# Shaping a minibinder against Spore-associated protein A

The target is Spore-associated protein A from Actinomycetes.

Target sequence: MKQGMWRMVLGLGGSLLLGAGLMVGTAAPATAAGCSGTHLDNWSITGGYIAVYYNSSTGKNCAMTYTNKPGKKQYIRVDISASGGGSQTDKGSYTTYAGPVSVSAKGKCISFAGQVGSGRPLEGVTDVYCD

Starting binder sequence: QFLLLAPRTEEDKKVMAKYEKERDEFYDKAEAAGKEVSEKEFYDFVEKFLKENPTPLNKKNLKRLRKKLAA

All structures here are computed, so every effect on binding is a prediction rather than a measurement.

## Design 1: L3V

L3, in the binder's N-terminal loop, lies against target A113 and the strand from E123 to T126. Changing it to valine is predicted to be severely damaging. No reliable bound arrangement emerges, perhaps because the shorter side chain cannot fill this patch. The starting binder remains the working design.

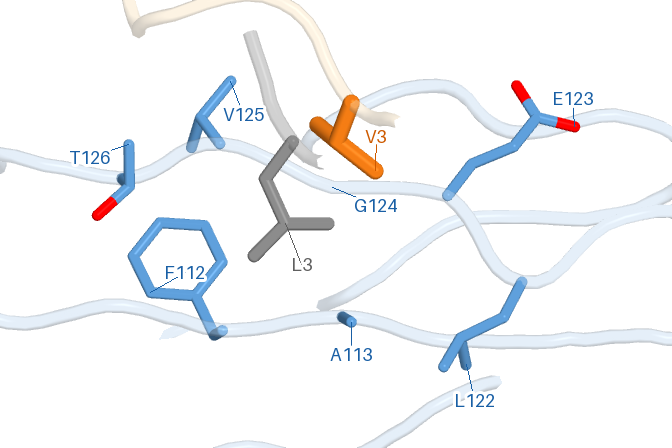
L3V, overlaid on the earlier pose near target A113 and E123 to T126, with the old side chain gray, the new one orange and target residues blue. Here and below, any dashes link polar atoms that lie close in one sampled model; some don't hold up in repeat predictions, and the text doesn't count them.

## Design 2: M16R

M16, on the binder's first helix, only grazes target V125. Arginine here is predicted to be helpful, and M16R joins the working design. The new residue brushes target W43, S44, G124 and V125. Its long, polar side chain may suit the span between these strand segments, though such light contacts explain little.

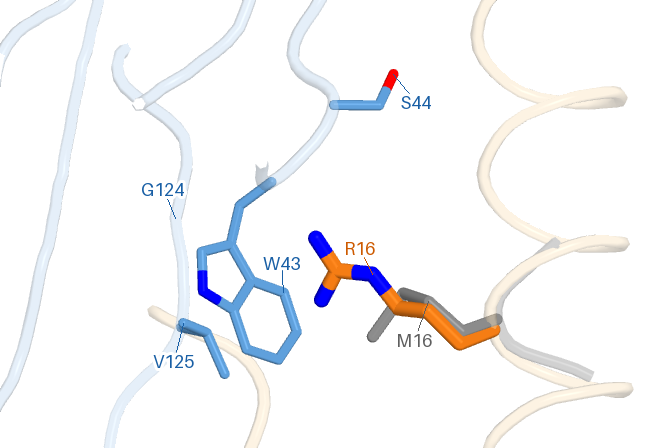
M16R with target W43, S44, G124 and V125.

## Design 3: R23K

Binder R23, also on the first helix, hydrogen-bonds to target S44 and T46, rests against I45 and forms a salt bridge with E123. Lysine is predicted to be very harmful, leaving no dependable model of the complex. It keeps the charge but lacks arginine's flat guanidinium group, which is probably needed to serve several partners at once. R23 stays.

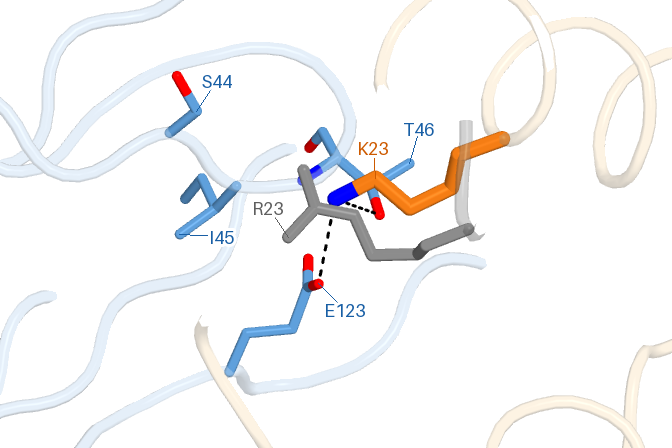
R23K with target S44, I45, T46 and E123.

## Design 4: Y19E

Y19, on the binder's first helix, makes slight contact with target E123. The change to glutamate is predicted to be harmful and is dropped. E19 finds no lasting partner and the binder shifts. Binder R23 gains contact with target T46, but the binder's L3 leaves A113 and its R8 loses a salt bridge to D127. Losing the ring may be the cause, possibly compounded by placing a negative charge near target E123.

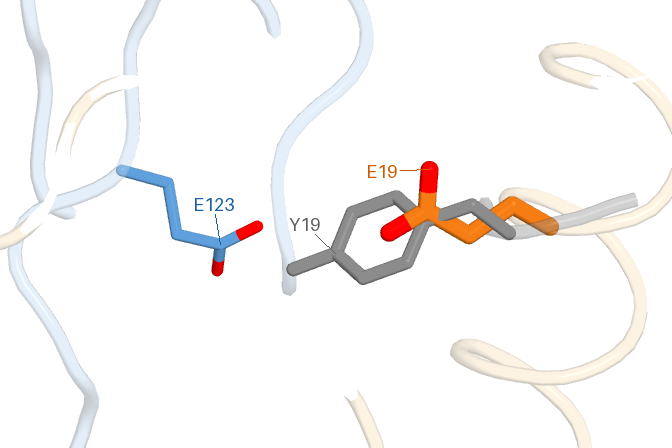
Y19E with target E123.

## Design 5: R8H

In the binder's N-terminal loop, R8 forms a salt bridge with target D127 and hydrogen-bonds to its backbone. Histidine is predicted to be tolerated. H8 merely skims D127, which suggests that those bonds contribute little. With no clear gain, the working design keeps R8.

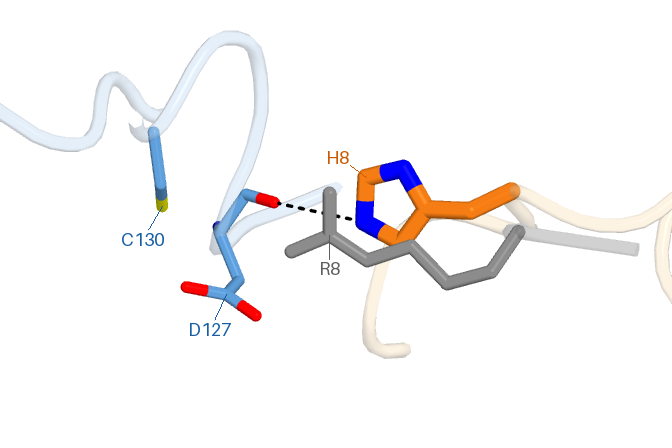
R8H with target D127 and C130.

## Design 6: L3P

Proline replaces binder L3, the leucine covering target A113 and E123 to T126. This is predicted to be damaging, and leucine stays. P3 has no stable contact and the binder moves, gaining some helix contacts around target S44 to T46. Along the loop, binder Q1, L4 and L5 lose their links to target L122, T126 and D127, respectively. Proline likely offers too little surface and restricts the backbone.

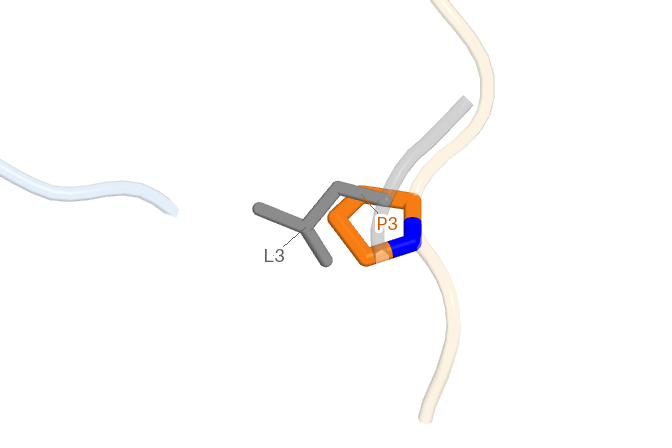
L3P, with the old binder overlaid on the new pose and no target residue near enough to draw.

## Design 7: D24N

D24, on the binder's first helix, sits at the edge of target T46. Its neutral counterpart, asparagine, is predicted to be harmful and is not adopted. N24 lightly meets target S44 to T46, and binder R16 gains a hydrogen bond to the target's G124 backbone. These contacts do not explain the setback.

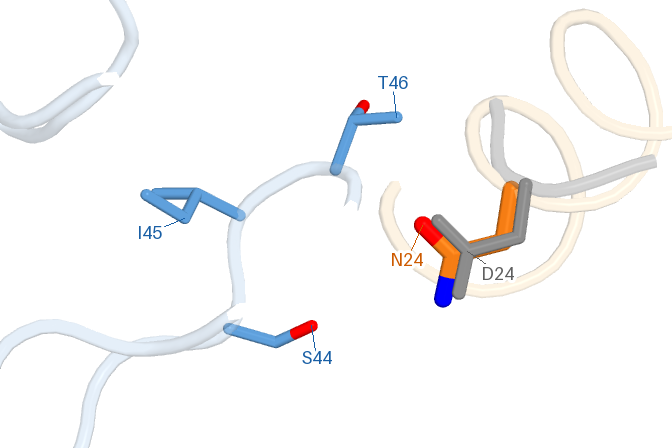
D24N with target S44, I45 and T46.

## Design 8: L3F

Phenylalanine takes the place of binder L3 over target A113 and E123 to T126. The change is predicted to be harmless, though not an improvement, so L3 remains. F3 covers the same patch and reaches target L122, while the first helix adds contacts with target W43, T46 and R120. However, binder L4 and A6 lose their backbone hydrogen bonds to target T126, and binder L5 leaves D127. Gains and losses may cancel.

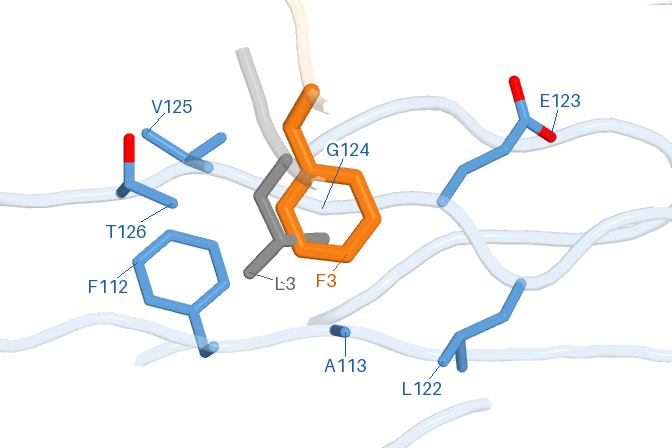
L3F with target A113 and L122 to T126.

## Design 9: E20I

E20, on the binder's first helix, leans on target S44. Isoleucine is predicted to be advantageous, so the working design now carries M16R+E20I. I20 still meets S44, but its neighbors adjust. Binder R16 settles against target W43 and hydrogen-bonds to the S44 backbone, while binder R23 bonds to the target's I45 backbone. Binder L3 and R23 lose some packing against target E123. Isoleucine's particular shape may seat the helix better along this strand.

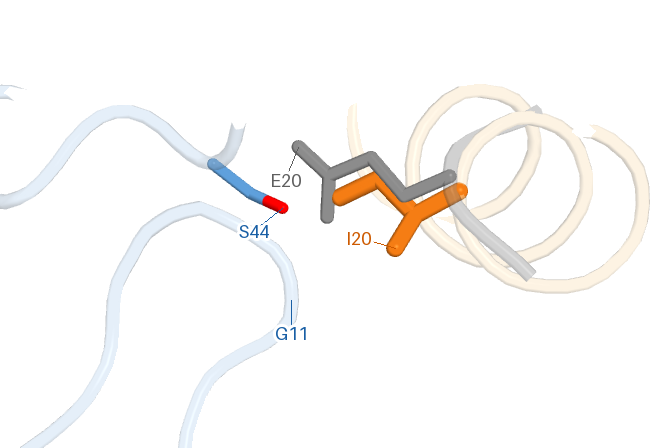
E20I near target G11 and S44, with the old binder overlaid on the new pose.

## Design 10: Y19S

Binder Y19, in glancing contact with target E123, becomes serine. The change is predicted to be highly damaging and is discarded. The complex can no longer be modeled with confidence. Since both glutamate and serine fare poorly, the ring may support the binder's fold or nearby interface residues.

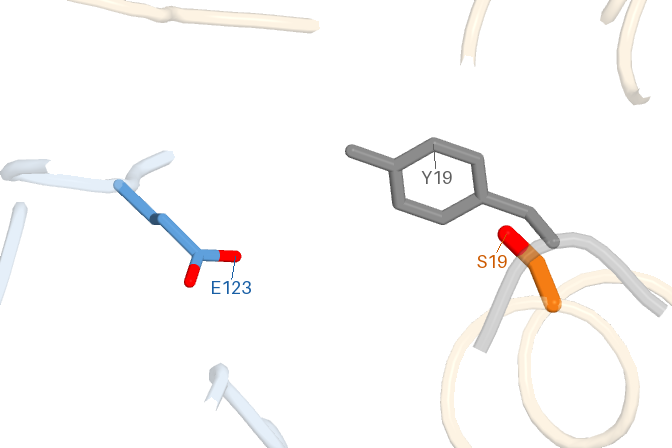
Y19S with target E123.

## Design 11: L5W

In the working design, binder loop residue L5 just reaches target V125 and T126. Tryptophan is predicted to be strongly harmful, so L5 stays. W5 only brushes V125, and binder L4 gains a backbone hydrogen bond to target G124. The bulky ring may disturb how the loop lies, but the contacts do not account for so large an effect.

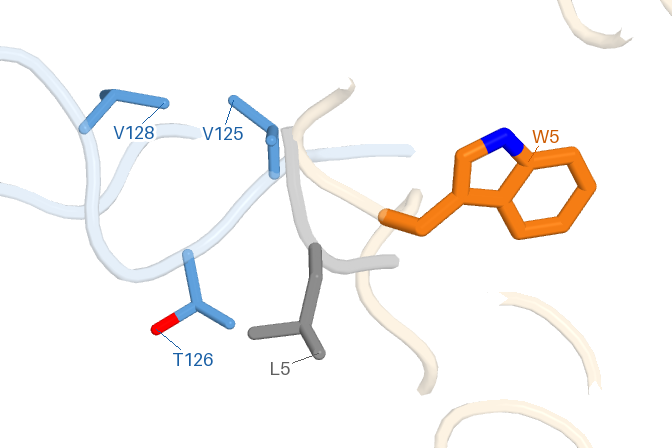
L5W with target V125, T126 and V128.

## Design 12: I20M

Binder I20 rests on target S44. Exchanging it for methionine is predicted to be severely harmful, and isoleucine is retained. M20 keeps the contact, but binder R23 loses its bond to the target's I45 backbone and presses against E123, which binder F42 leaves. A flexible, unbranched chain may position the helix less well.

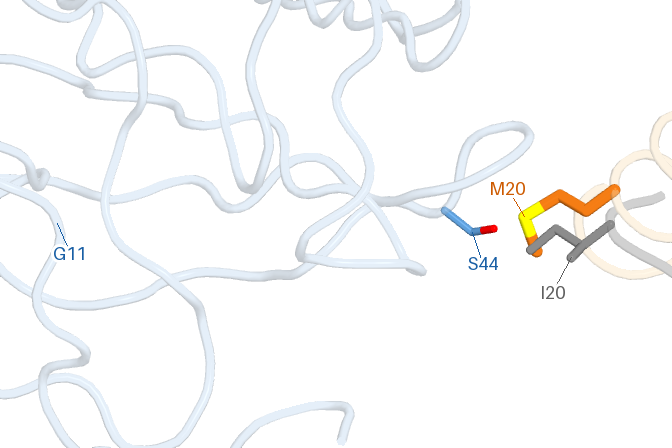
I20M with target G11 and S44.

## Design 13: I20L

Leucine, an isomer of isoleucine, replaces binder I20 against target S44. It is predicted to be very damaging and is set aside. L20 still touches S44, and binder R23 again moves against target E123. The contacts reveal little, but together with methionine this suggests that greasiness is not enough. Isoleucine's branch next to the backbone may be what fits.

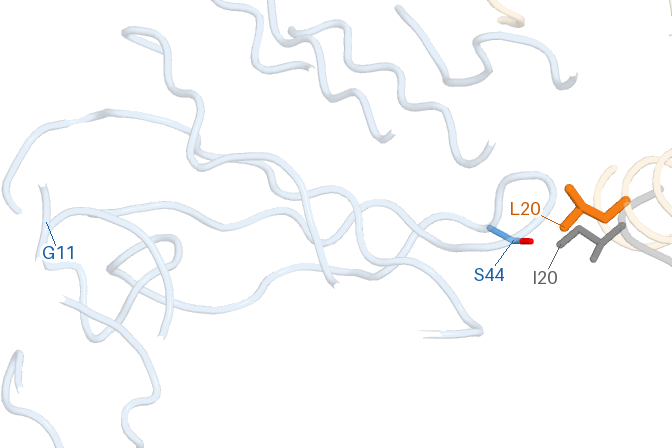
I20L with target G11 and S44.

## Design 14: R16I

Binder R16 now lies against target W43 and hydrogen-bonds to the S44 backbone. Isoleucine here is predicted to be harmful, so R16 remains. I16 makes no persistent contact, although binder L4 picks up a backbone bond to target G124. Arginine's reach and hydrogen-bonding tip, which methionine also lacks, probably explain the preference.

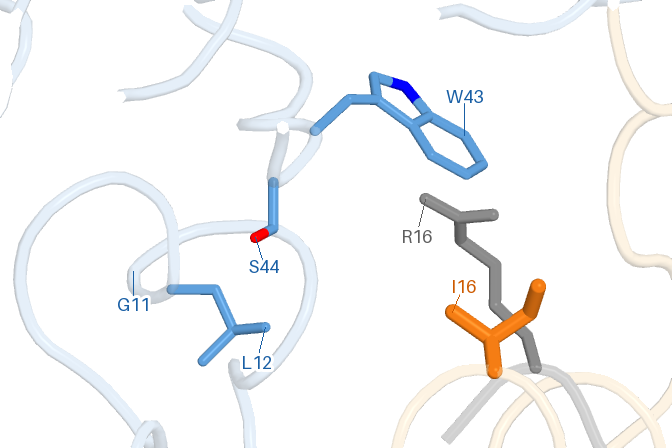
R16I with target G11, L12, W43 and S44.

## Design 15: L3M

Binder L3, currently against target A113 and G124 to T126, becomes methionine. The change is predicted to be strongly damaging and is not kept. M3 trades target A113 for S111, and binder L4 gains the backbone bond to target G124. Leucine and phenylalanine both reach A113, so this patch may need a broad hydrophobic end at the right distance.

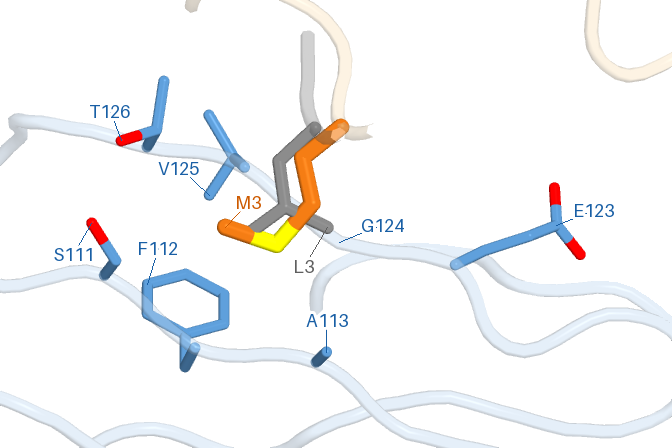
L3M with target S111, A113 and G124 to T126.

## Design 16: F42K

F42, on the binder's second helix, contacts target P121 and E123. Lysine is predicted to be helpful and enters the working design. K42 keeps the P121 contact but leaves E123, against which binder R23 now nestles. Lysine's carbon chain may be enough for the proline, while its charge may suit the nearby glutamate, although no salt bridge between them appears.

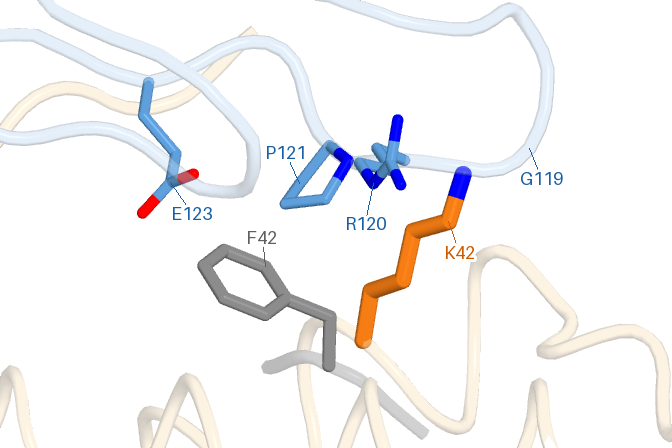
F42K with target G119, R120, P121 and E123.

## Design 17: Y27F

Y27, on the binder's first helix, sits against target T46 and P121. Removing its hydroxyl to give phenylalanine is predicted to be damaging, so tyrosine stays. F27 keeps both contacts and adds target R120. Binder F2 gains contacts with target P121 and G124, and binder Y19 bonds to target E123, but binder R23 loses its hydrogen bond to target T46. That loss may outweigh the additions.

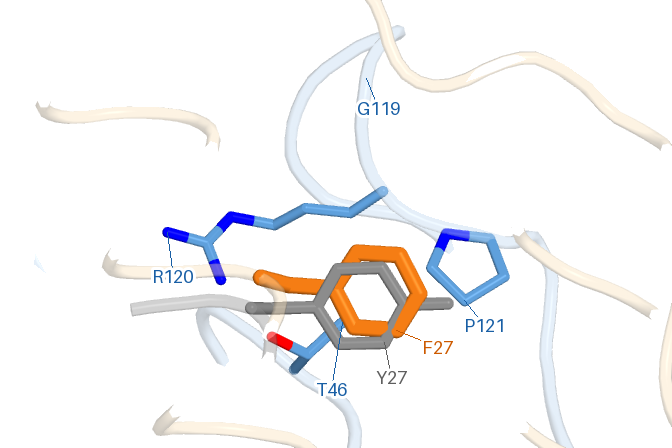
Y27F with target T46, G119, R120 and P121.

## The resulting binder

The best design carries M16R+E20I+F42K. It is predicted to bind much better than the starting binder, and its interface is modeled with confidence.

Final binder sequence: QFLLLAPRTEEDKKVRAKYIKERDEFYDKAEAAGKEVSEKEKYDFVEKFLKENPTPLNKKNLKRLRKKLAA

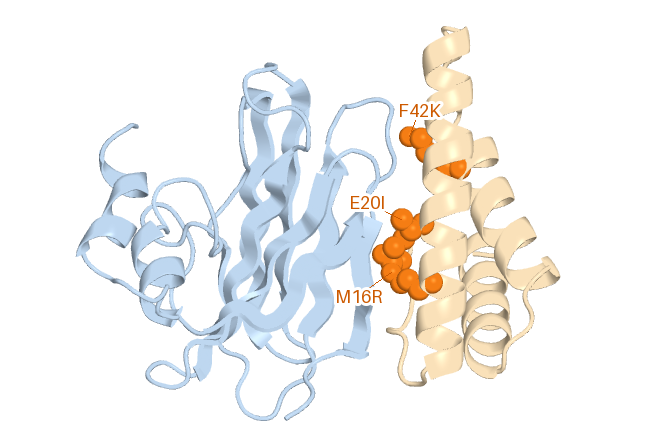
The whole final complex, with the target pale blue, the binder pale orange and the changed side chains as orange spheres.

## What this target wants from a binder

The predictions favor a binder whose loop follows the target's G124 to T126 strand while a helix covers W43 to T46. In the loop, binder position 3 needs a broad hydrophobic side chain over target A113: leucine, or phenylalanine at no clear cost. Beside it, binder L4 pairs with the target's T126 backbone.

On the first helix, the predictions favor arginine at binder position 23 to link target S44 to T46 with E123, arginine at 16 against target W43, isoleucine at 20 against target S44, and tyrosine at 27 against target T46 and P121. Binder E31 also forms a salt bridge with target R120, though it is never varied. On the second helix, lysine is preferred to phenylalanine at binder position 42, beside target P121.

The models argue against valine, proline or methionine at binder position 3, tryptophan at 5, and isoleucine at 16. They also disfavor seemingly mild changes such as R23K, I20L, I20M, D24N and Y27F. Binder Y19 and D24 are worth keeping despite their faint contacts, whereas the salt bridge made by binder R8 appears dispensable.